Target, an endoribonuclease L-PSP/chorismate mutase-like protein from leotiomyceta: MSKTVQTVDLSNTAGLYYGPATVSSGRVLHISGQPGNMKNGYVPDDYESQIHLCLFNLRKLIIATGANIEHIAKLNVYIVNYDVSNRKHAKPSNRFFSRHRPAQTLGPVPKLAVPSWLIKIDAAIAFPQP

Starting minibinder, 86 residues: QEEKEERKRKKRRILKNMLEALDEVAEDVHEMLKEAQEEMKKPNPKESEEQKEKRRRMMKNMVAAAKEVFEDVGEMKKKVREELKQ

This is the structural model for those sequences.
Amino acid sequence: MSKTVQTVDLSNTAGLYYGPATVSSGRVLHISGQPGNMKNGYVPDDYESQIHLCLFNLRKLIIATGANIEHIAKLNVYIVNYDVSNRKHAKPSNRFFSRHRPAQTLGPVPKLAVPSWLIKIDAAIAFPQP
Amino acid sequence: QEEKEERKRKKRRILKNMLEALDEVAEDVHEMLKEAQEEMKKPNPKESEEQKEKRRRMMKNMVAAAKEVFEDVGEMKKKVREELKQ
Repeated sequence: MSKTVQTVDLSNTAGLYYGPATVSSGRVLHISGQPGNMKNGYVPDDYESQIHLCLFNLRKLIIATGANIEHIAKLNVYIVNYDVSNRKHAKPSNRFFSRHRPAQTLGPVPKLAVPSWLIKIDAAIAFPQP
Repeated sequence: QEEKEERKRKKRRILKNMLEALDEVAEDVHEMLKEAQEEMKKPNPKESEEQKEKRRRMMKNMVAAAKEVFEDVGEMKKKVREELKQ
């Protein structure tokens, strides 16, 4: 049957880990920006650990609501001091999304609300709940 | 009665999917640690002492993060299993 979140595929966007657009219906879960922190509030000083924590924090929220990765319709990724020549977030992100290609904006920023935060991700989840 | 049974079936399906998804998280964390440990083993004779310290700290942070995620997965699985018994 039809997917809850349908990526709009265009020939010029094939192979990207994100889609140019998604169409969805149903209830929407909006997830606040997730930083790369641990439960006690500790934020590692390295970008690699924060990337993994950020994705895990997002994934835990998605699982807790009964959704899965395929229900992500849109996300926004904010990266401090983004290095286009060394995209450290790419491999963890590819593993996280598997074959799902949600709509995405990646925005390099000079800083986030908390100085120690190097990455933050918010998301919209299209959610056909029982 | 049919509505109650359908709602119960949907809830059980969601809970089982949650358990499977939590197992996938644990597998991803294991792979993250394996890759980090393999990267730590690569020799880099040009590396400064400051760069070596940063890599050691990064590895410690990744181990700590993984430990927390394993604990969270375990806790969440316990809650899901309790709900499946209802």

The site centred on a target helix bearing nonpolar Leu53, Phe56 and Ile63 beside positively charged Arg59 and Lys60. The binder laid two helices against it, the second also reaching the target's Met38 to Asp46 loop. All structures and binding effects here were predicted, not measured. Each variant was compared with its parent, the best design up to that point.

## Variant 1

The binder received leucine in place of Glu68, which touched target Met38 and hydrogen-bonded to the Lys39 backbone, and tyrosine in place of Met76, which lay against target Lys60, Ile63 and Ala64. The pair was predicted to be deleterious. No reliable binding pose emerged; the loss of a hydrogen-bonding group or the ring's bulk may have been responsible.

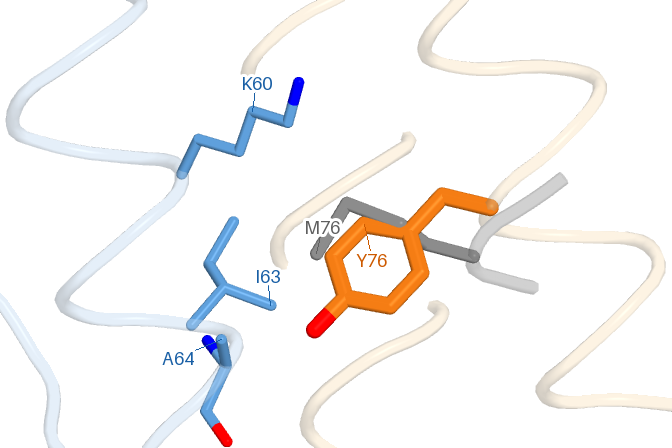
Tyrosine (orange) in place of binder Met76 (gray), with target Lys60, Ile63 and Ala64 (blue). In every panel, a dashed line is a polar contact in that particular model; the description keeps to bonds found in a majority of the models.

## Variant 2

Glutamine went in place of Met18, which touched target Ile63 and Gly66, and histidine in place of Met62, which touched target Glu48. By the model, this variant was more likely to bind, and it became the parent. Gln18 hydrogen-bonded to the target's Ile63 backbone, while His62 sat against target Glu48 and His52 and hydrogen-bonded to Ser49. Either new bond could have helped.

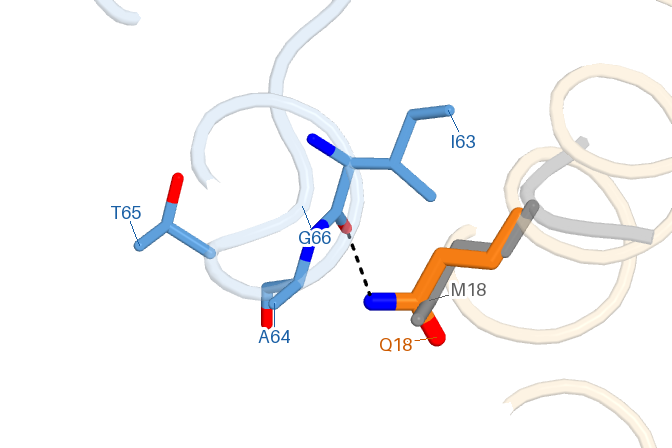
Glutamine in place of binder Met18, with target Ile63 to Gly66.

## Variant 3

This variant had methionine in place of Glu35, which formed salt bridges with target Lys91 and Arg95, and leucine in place of Asn61, which hydrogen-bonded to target Tyr42, Asp45 and Asp46. The prediction was strongly deleterious. The binder could not be placed reliably, perhaps because nonpolar side chains could not reproduce those bonds.

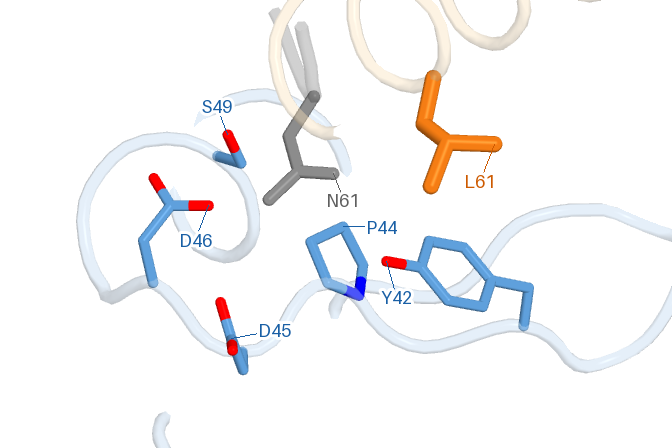
Leucine in place of binder Asn61, near target Tyr42, Asp45 and Asp46.

## Variant 4

The only substitution was glutamine in place of Met32, which rested on target His52 and Phe56. Binding became far less likely, by the model, and the pose was uncertain. A polar amide probably suited these aromatic rings less well than methionine did.

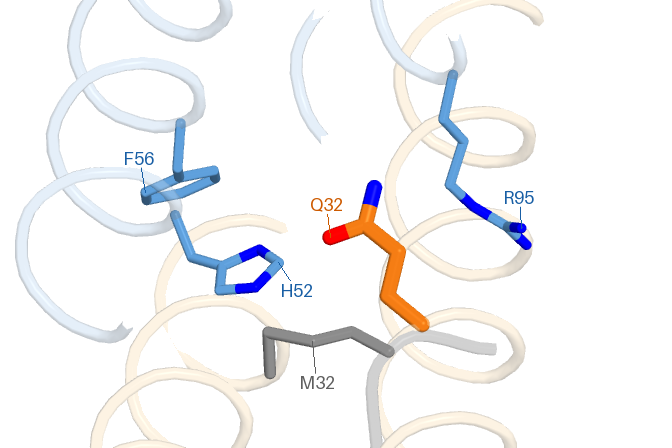
Glutamine in place of binder Met32, near target His52, Phe56 and Arg95.

## Variant 5

The first helix took lysine in place of Leu22, which touched target Ile63, and aspartate in place of Glu24, which paired with target Arg59. Together they were predicted to be strongly deleterious, leaving no dependable pose. Possible causes were a charge beside nonpolar Ile63 and an acid too short to reach Arg59.

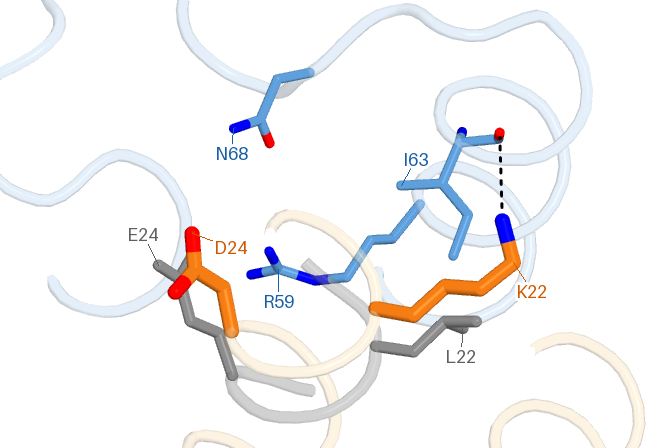
Lysine and aspartate in place of binder Leu22 and Glu24, near target Arg59 and Ile63.

## Variant 6

Threonine stood in place of Glu24, the partner of target Arg59, and arginine in place of Glu68, which lay against target Met38 and Lys39. The model judged this variant much less likely to bind and found no clear pose. Removing acids and adding a positive charge near basic target residues plausibly spoiled the charge match.

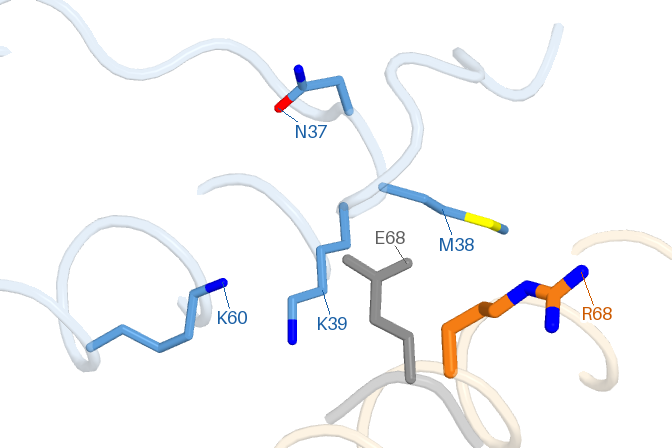
Arginine in place of binder Glu68, near target Met38, Lys39 and Lys60.

## Variant 7

Leucine in place of Met32, which touched target His52 and Phe56, came with lysine in place of Arg57, which formed a salt bridge with target Asp45. The predicted effect was strongly deleterious, with no trustworthy pose. Both substitutions preserved chemical character, so shape or reach may have mattered at either position.

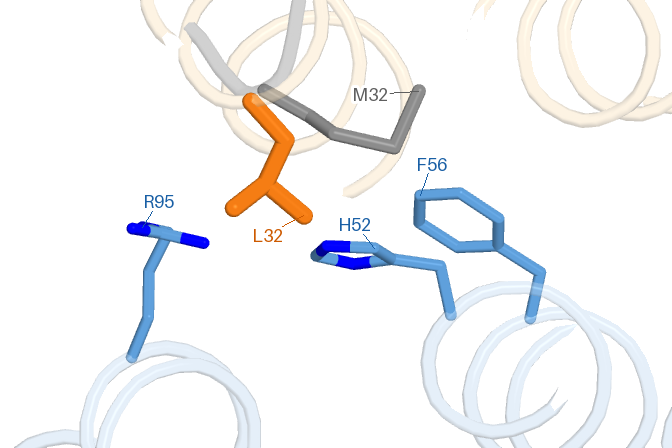
Leucine in place of binder Met32, overlaid on the parent's pose, near target His52 and Phe56.

## Variant 8

The second helix received leucine in place of Met58, which touched target Asp46 and Glu48, and threonine in place of Asp72, which paired with target Lys39 and Lys60. By the model, binding was less likely. The pose was unresolved, but neutral threonine could not have kept those salt bridges, a plausible cost.

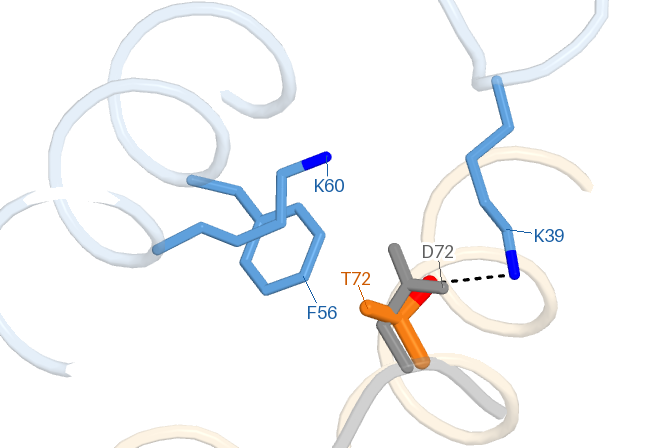
Threonine in place of binder Asp72, near target Lys39, Phe56 and Lys60.

## Variant 9

Glutamate was tried in place of Met32, the neighbour of target His52 and Phe56. It was predicted to be strongly deleterious and gave no reliable pose. As with glutamine, the result suggested that this position favored a nonpolar side chain.

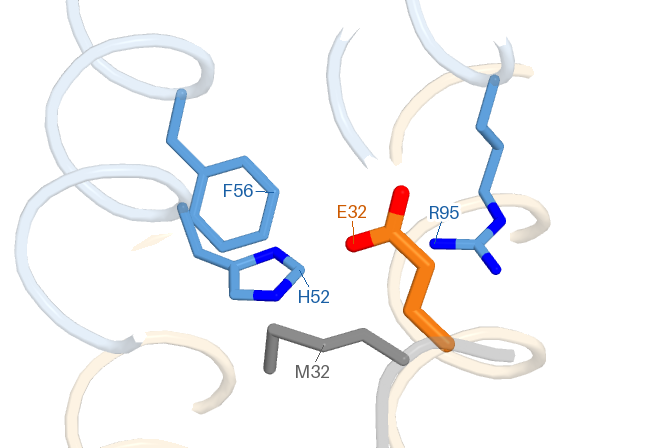
Glutamate in place of binder Met32, near target His52, Phe56 and Arg95.

## Variant 10

Glutamine was tried in place of Ala21, a first-helix residue touching target Ile63. The variant was far more likely to bind, by the model, and became the parent. Gln21 kept that contact, reached target Asn68, and hydrogen-bonded to target Arg59 and the Ala67 backbone. Binder Asn17 also gained a hydrogen bond to Asn68. The longer side chain apparently engaged polar groups beyond alanine's reach.

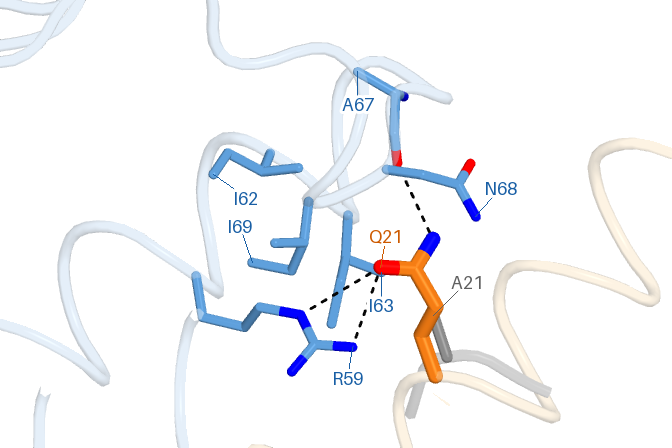
Glutamine in place of binder Ala21, near target Arg59, Ile63, Ala67 and Asn68.

## Variant 11

This variant combined leucine in place of Met32, which now touched only target His52, with isoleucine in place of Ala65, which touched target Leu53. It was predicted to be neutral and was not kept. Leu32 still met His52, and Ile65 added target Ser49 and Phe56. Binder Asp28, Asn61 and His62 lost interactions with target Arg95, Asp45 and Glu48, respectively, perhaps offsetting the added packing.

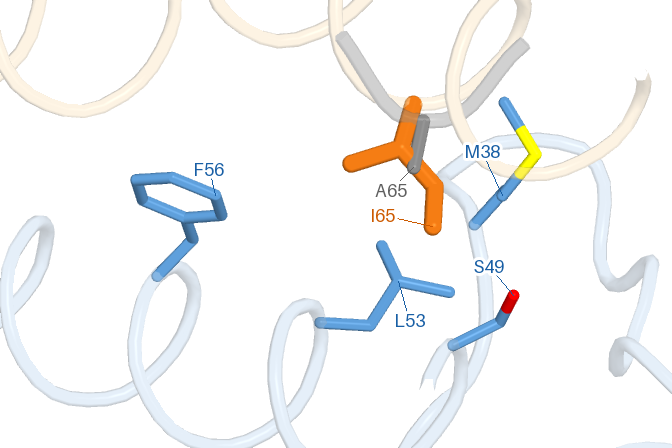
Isoleucine in place of binder Ala65, near target Ser49, Leu53 and Phe56.

## Variant 12

Aspartate went in place of Met58, which lay on target Asp46 and Glu48, and valine in place of Glu68, which engaged target Met38 and Lys39. The model rated the pair deleterious. Asp58 sat close to target Asp45 and Asp46, while Val68 touched only Met38. Repulsion between acids, loss of the hydrogen bond to the Lys39 backbone, or both probably contributed.

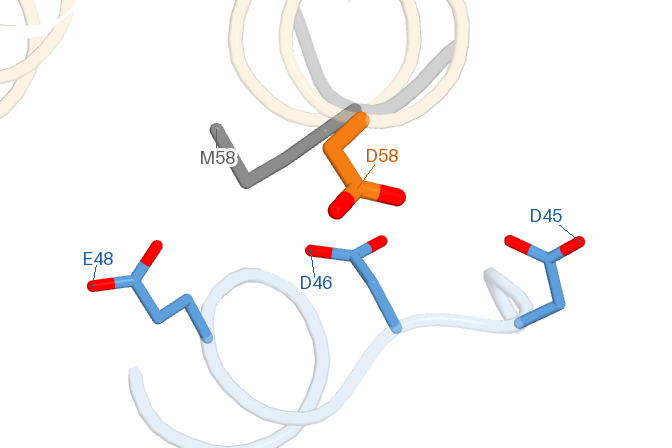
Aspartate in place of binder Met58, near target Asp45, Asp46 and Glu48.

## Variant 13

The binder took phenylalanine in place of Gln18 and methionine in place of Gln21, whose amides bonded to the target backbone at Ile63 and Ala67, respectively. Binding was predicted to be much less likely. Both new residues touched Ile63 but made no hydrogen bonds, and binder Asn17 and Glu24 lost their bonds to target Asn68 and Arg59. Nonpolar contact seemed a poor replacement for this polar network.

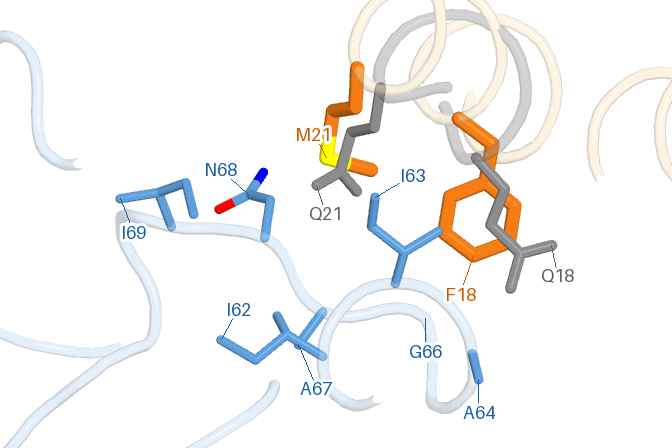
Phenylalanine and methionine in place of binder Gln18 and Gln21, near target Ile63, Gly66 and Asn68.

## Variant 14

Lysine in place of Leu22, which touched target Ile63, accompanied isoleucine in place of Val25, which touched target Phe56 and Arg59. The prediction was strongly deleterious, without a settled pose. Lys22 had also appeared in variant 5, which cast suspicion on its charge, though it was never tested alone.

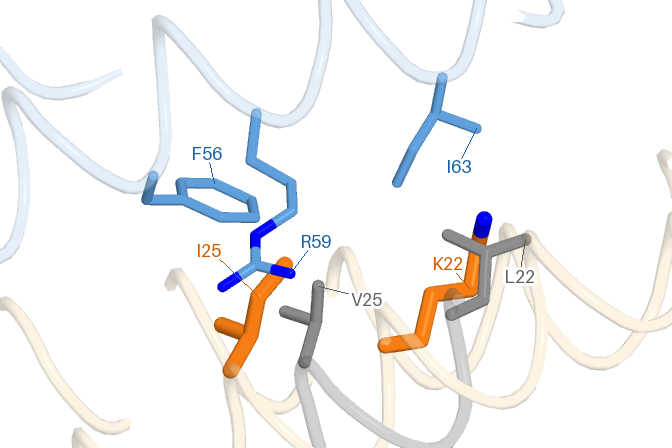
Lysine and isoleucine in place of binder Leu22 and Val25, near target Phe56, Arg59 and Ile63.

## Variant 15

Isoleucine went in place of Ala65, beside target Leu53, and leucine in place of Phe70, which had no consistent target contact. The pair was predicted to be beneficial and was carried forward. Ile65 spanned target Ser49, Leu53 and Phe56, while Leu70 made no steady contact. Binder Asp28 gained contact with Phe56, and Asn61 lost its bond to target Asp45. Fuller packing may have helped, but Ile65 was also in neutral variant 11, so neither substitution could be credited alone.

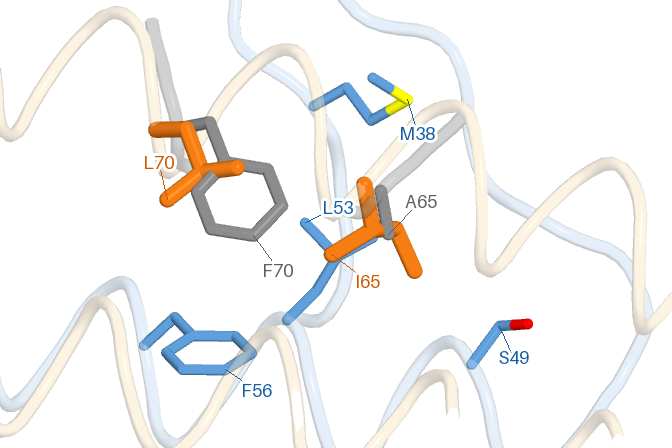
Isoleucine and leucine in place of binder Ala65 and Phe70, with target Ser49, Leu53 and Phe56.

## Variant 16

Threonine stood in place of His62, which engaged target Glu48, Ser49 and His52, and tryptophan in place of Val69, which touched target Phe56. By the model, the variant was far less likely to bind. Thr62 only grazed Ser49, while Trp69 met target Phe56 and Lys60. Binder Gln21 lost its bond to target Arg59, and binder Ala64 and Asp72 lost packing on target Met38 and Lys60. Histidine's removal or tryptophan's bulk may have loosened the fit.

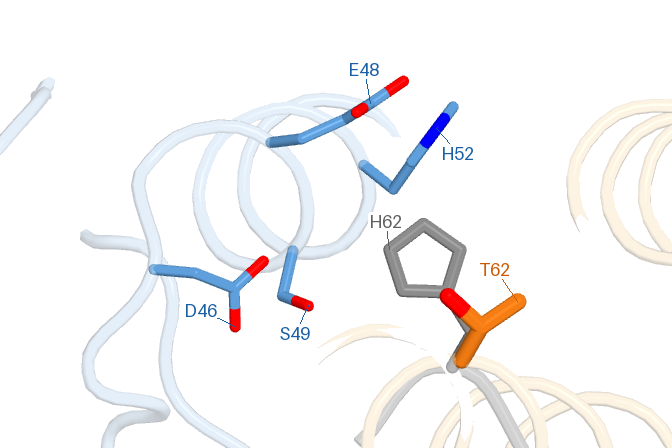
Threonine in place of binder His62, near target Glu48, Ser49 and His52.

## Variant 17

Threonine went in place of Ile14, which only brushed target Gly66. The substitution was predicted to be neutral and was not kept. Thr14 made the same faint contact, suggesting that this peripheral position contributed little.

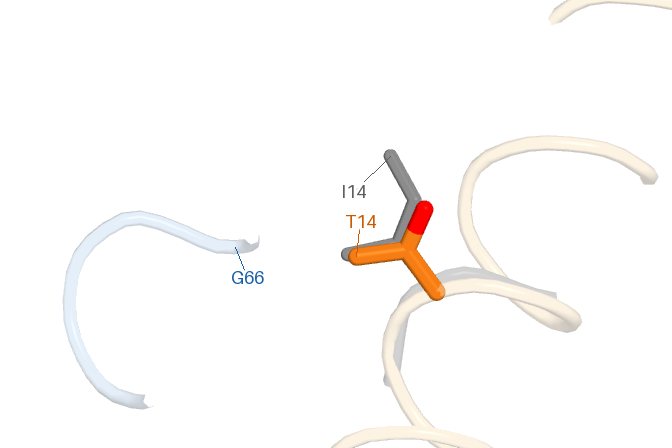
Threonine in place of binder Ile14, near target Gly66.

## The best design and what the predictions favored

Variant 15 was the best overall: QEEKEERKRKKRRILKNQLEQLDEVAEDVHEMLKEAQEEMKKPNPKESEEQKEKRRRMMKNHVAIAKEVLEDVGEMKKKVREELKQ

It carried Gln18, Gln21, His62, Ile65 and Leu70, and by the model was far more likely to bind than the starting design.

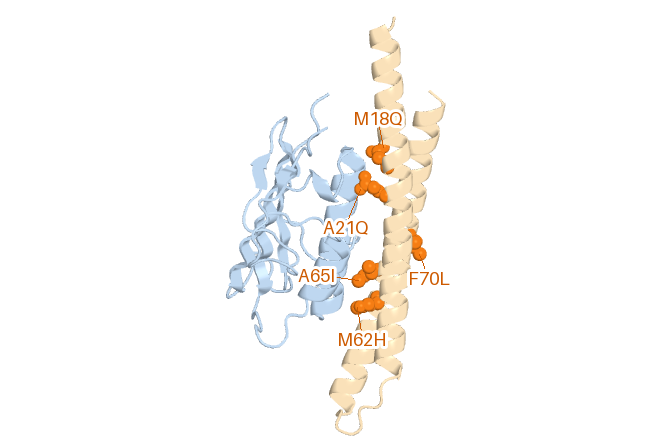
The final complex, with the target pale blue, the binder pale orange and the substituted side chains as orange spheres.

The predictions favored a nonpolar centre: binder Leu22 and Met76 on target Ile63, Val25 and Val69 on target Phe56, and Ile65 across target Leu53 and Phe56. Binder position 32, beside target His52, suited methionine, with leucine tolerated in one of its two combinations.

Around that centre, they favored hydrogen-bonding side chains. Binder Gln21, reaching target Arg59 and the Ala67 backbone, had the clearest support; the evidence for binder Gln18, Asn61 and His62 came from paired substitutions. The best design also kept complementary charges, with binder Glu24, Glu35, Glu68 and Asp72 near the target's basic residues and binder Arg57 facing target Asp45.

The predictions argued most directly against glutamine or glutamate at binder position 32. Paired substitutions also suggested avoiding lysine at 22, an acid at 58, nonpolar replacements for the hydrogen-bonding residues, and a small side chain at 62 combined with a bulky one at 69.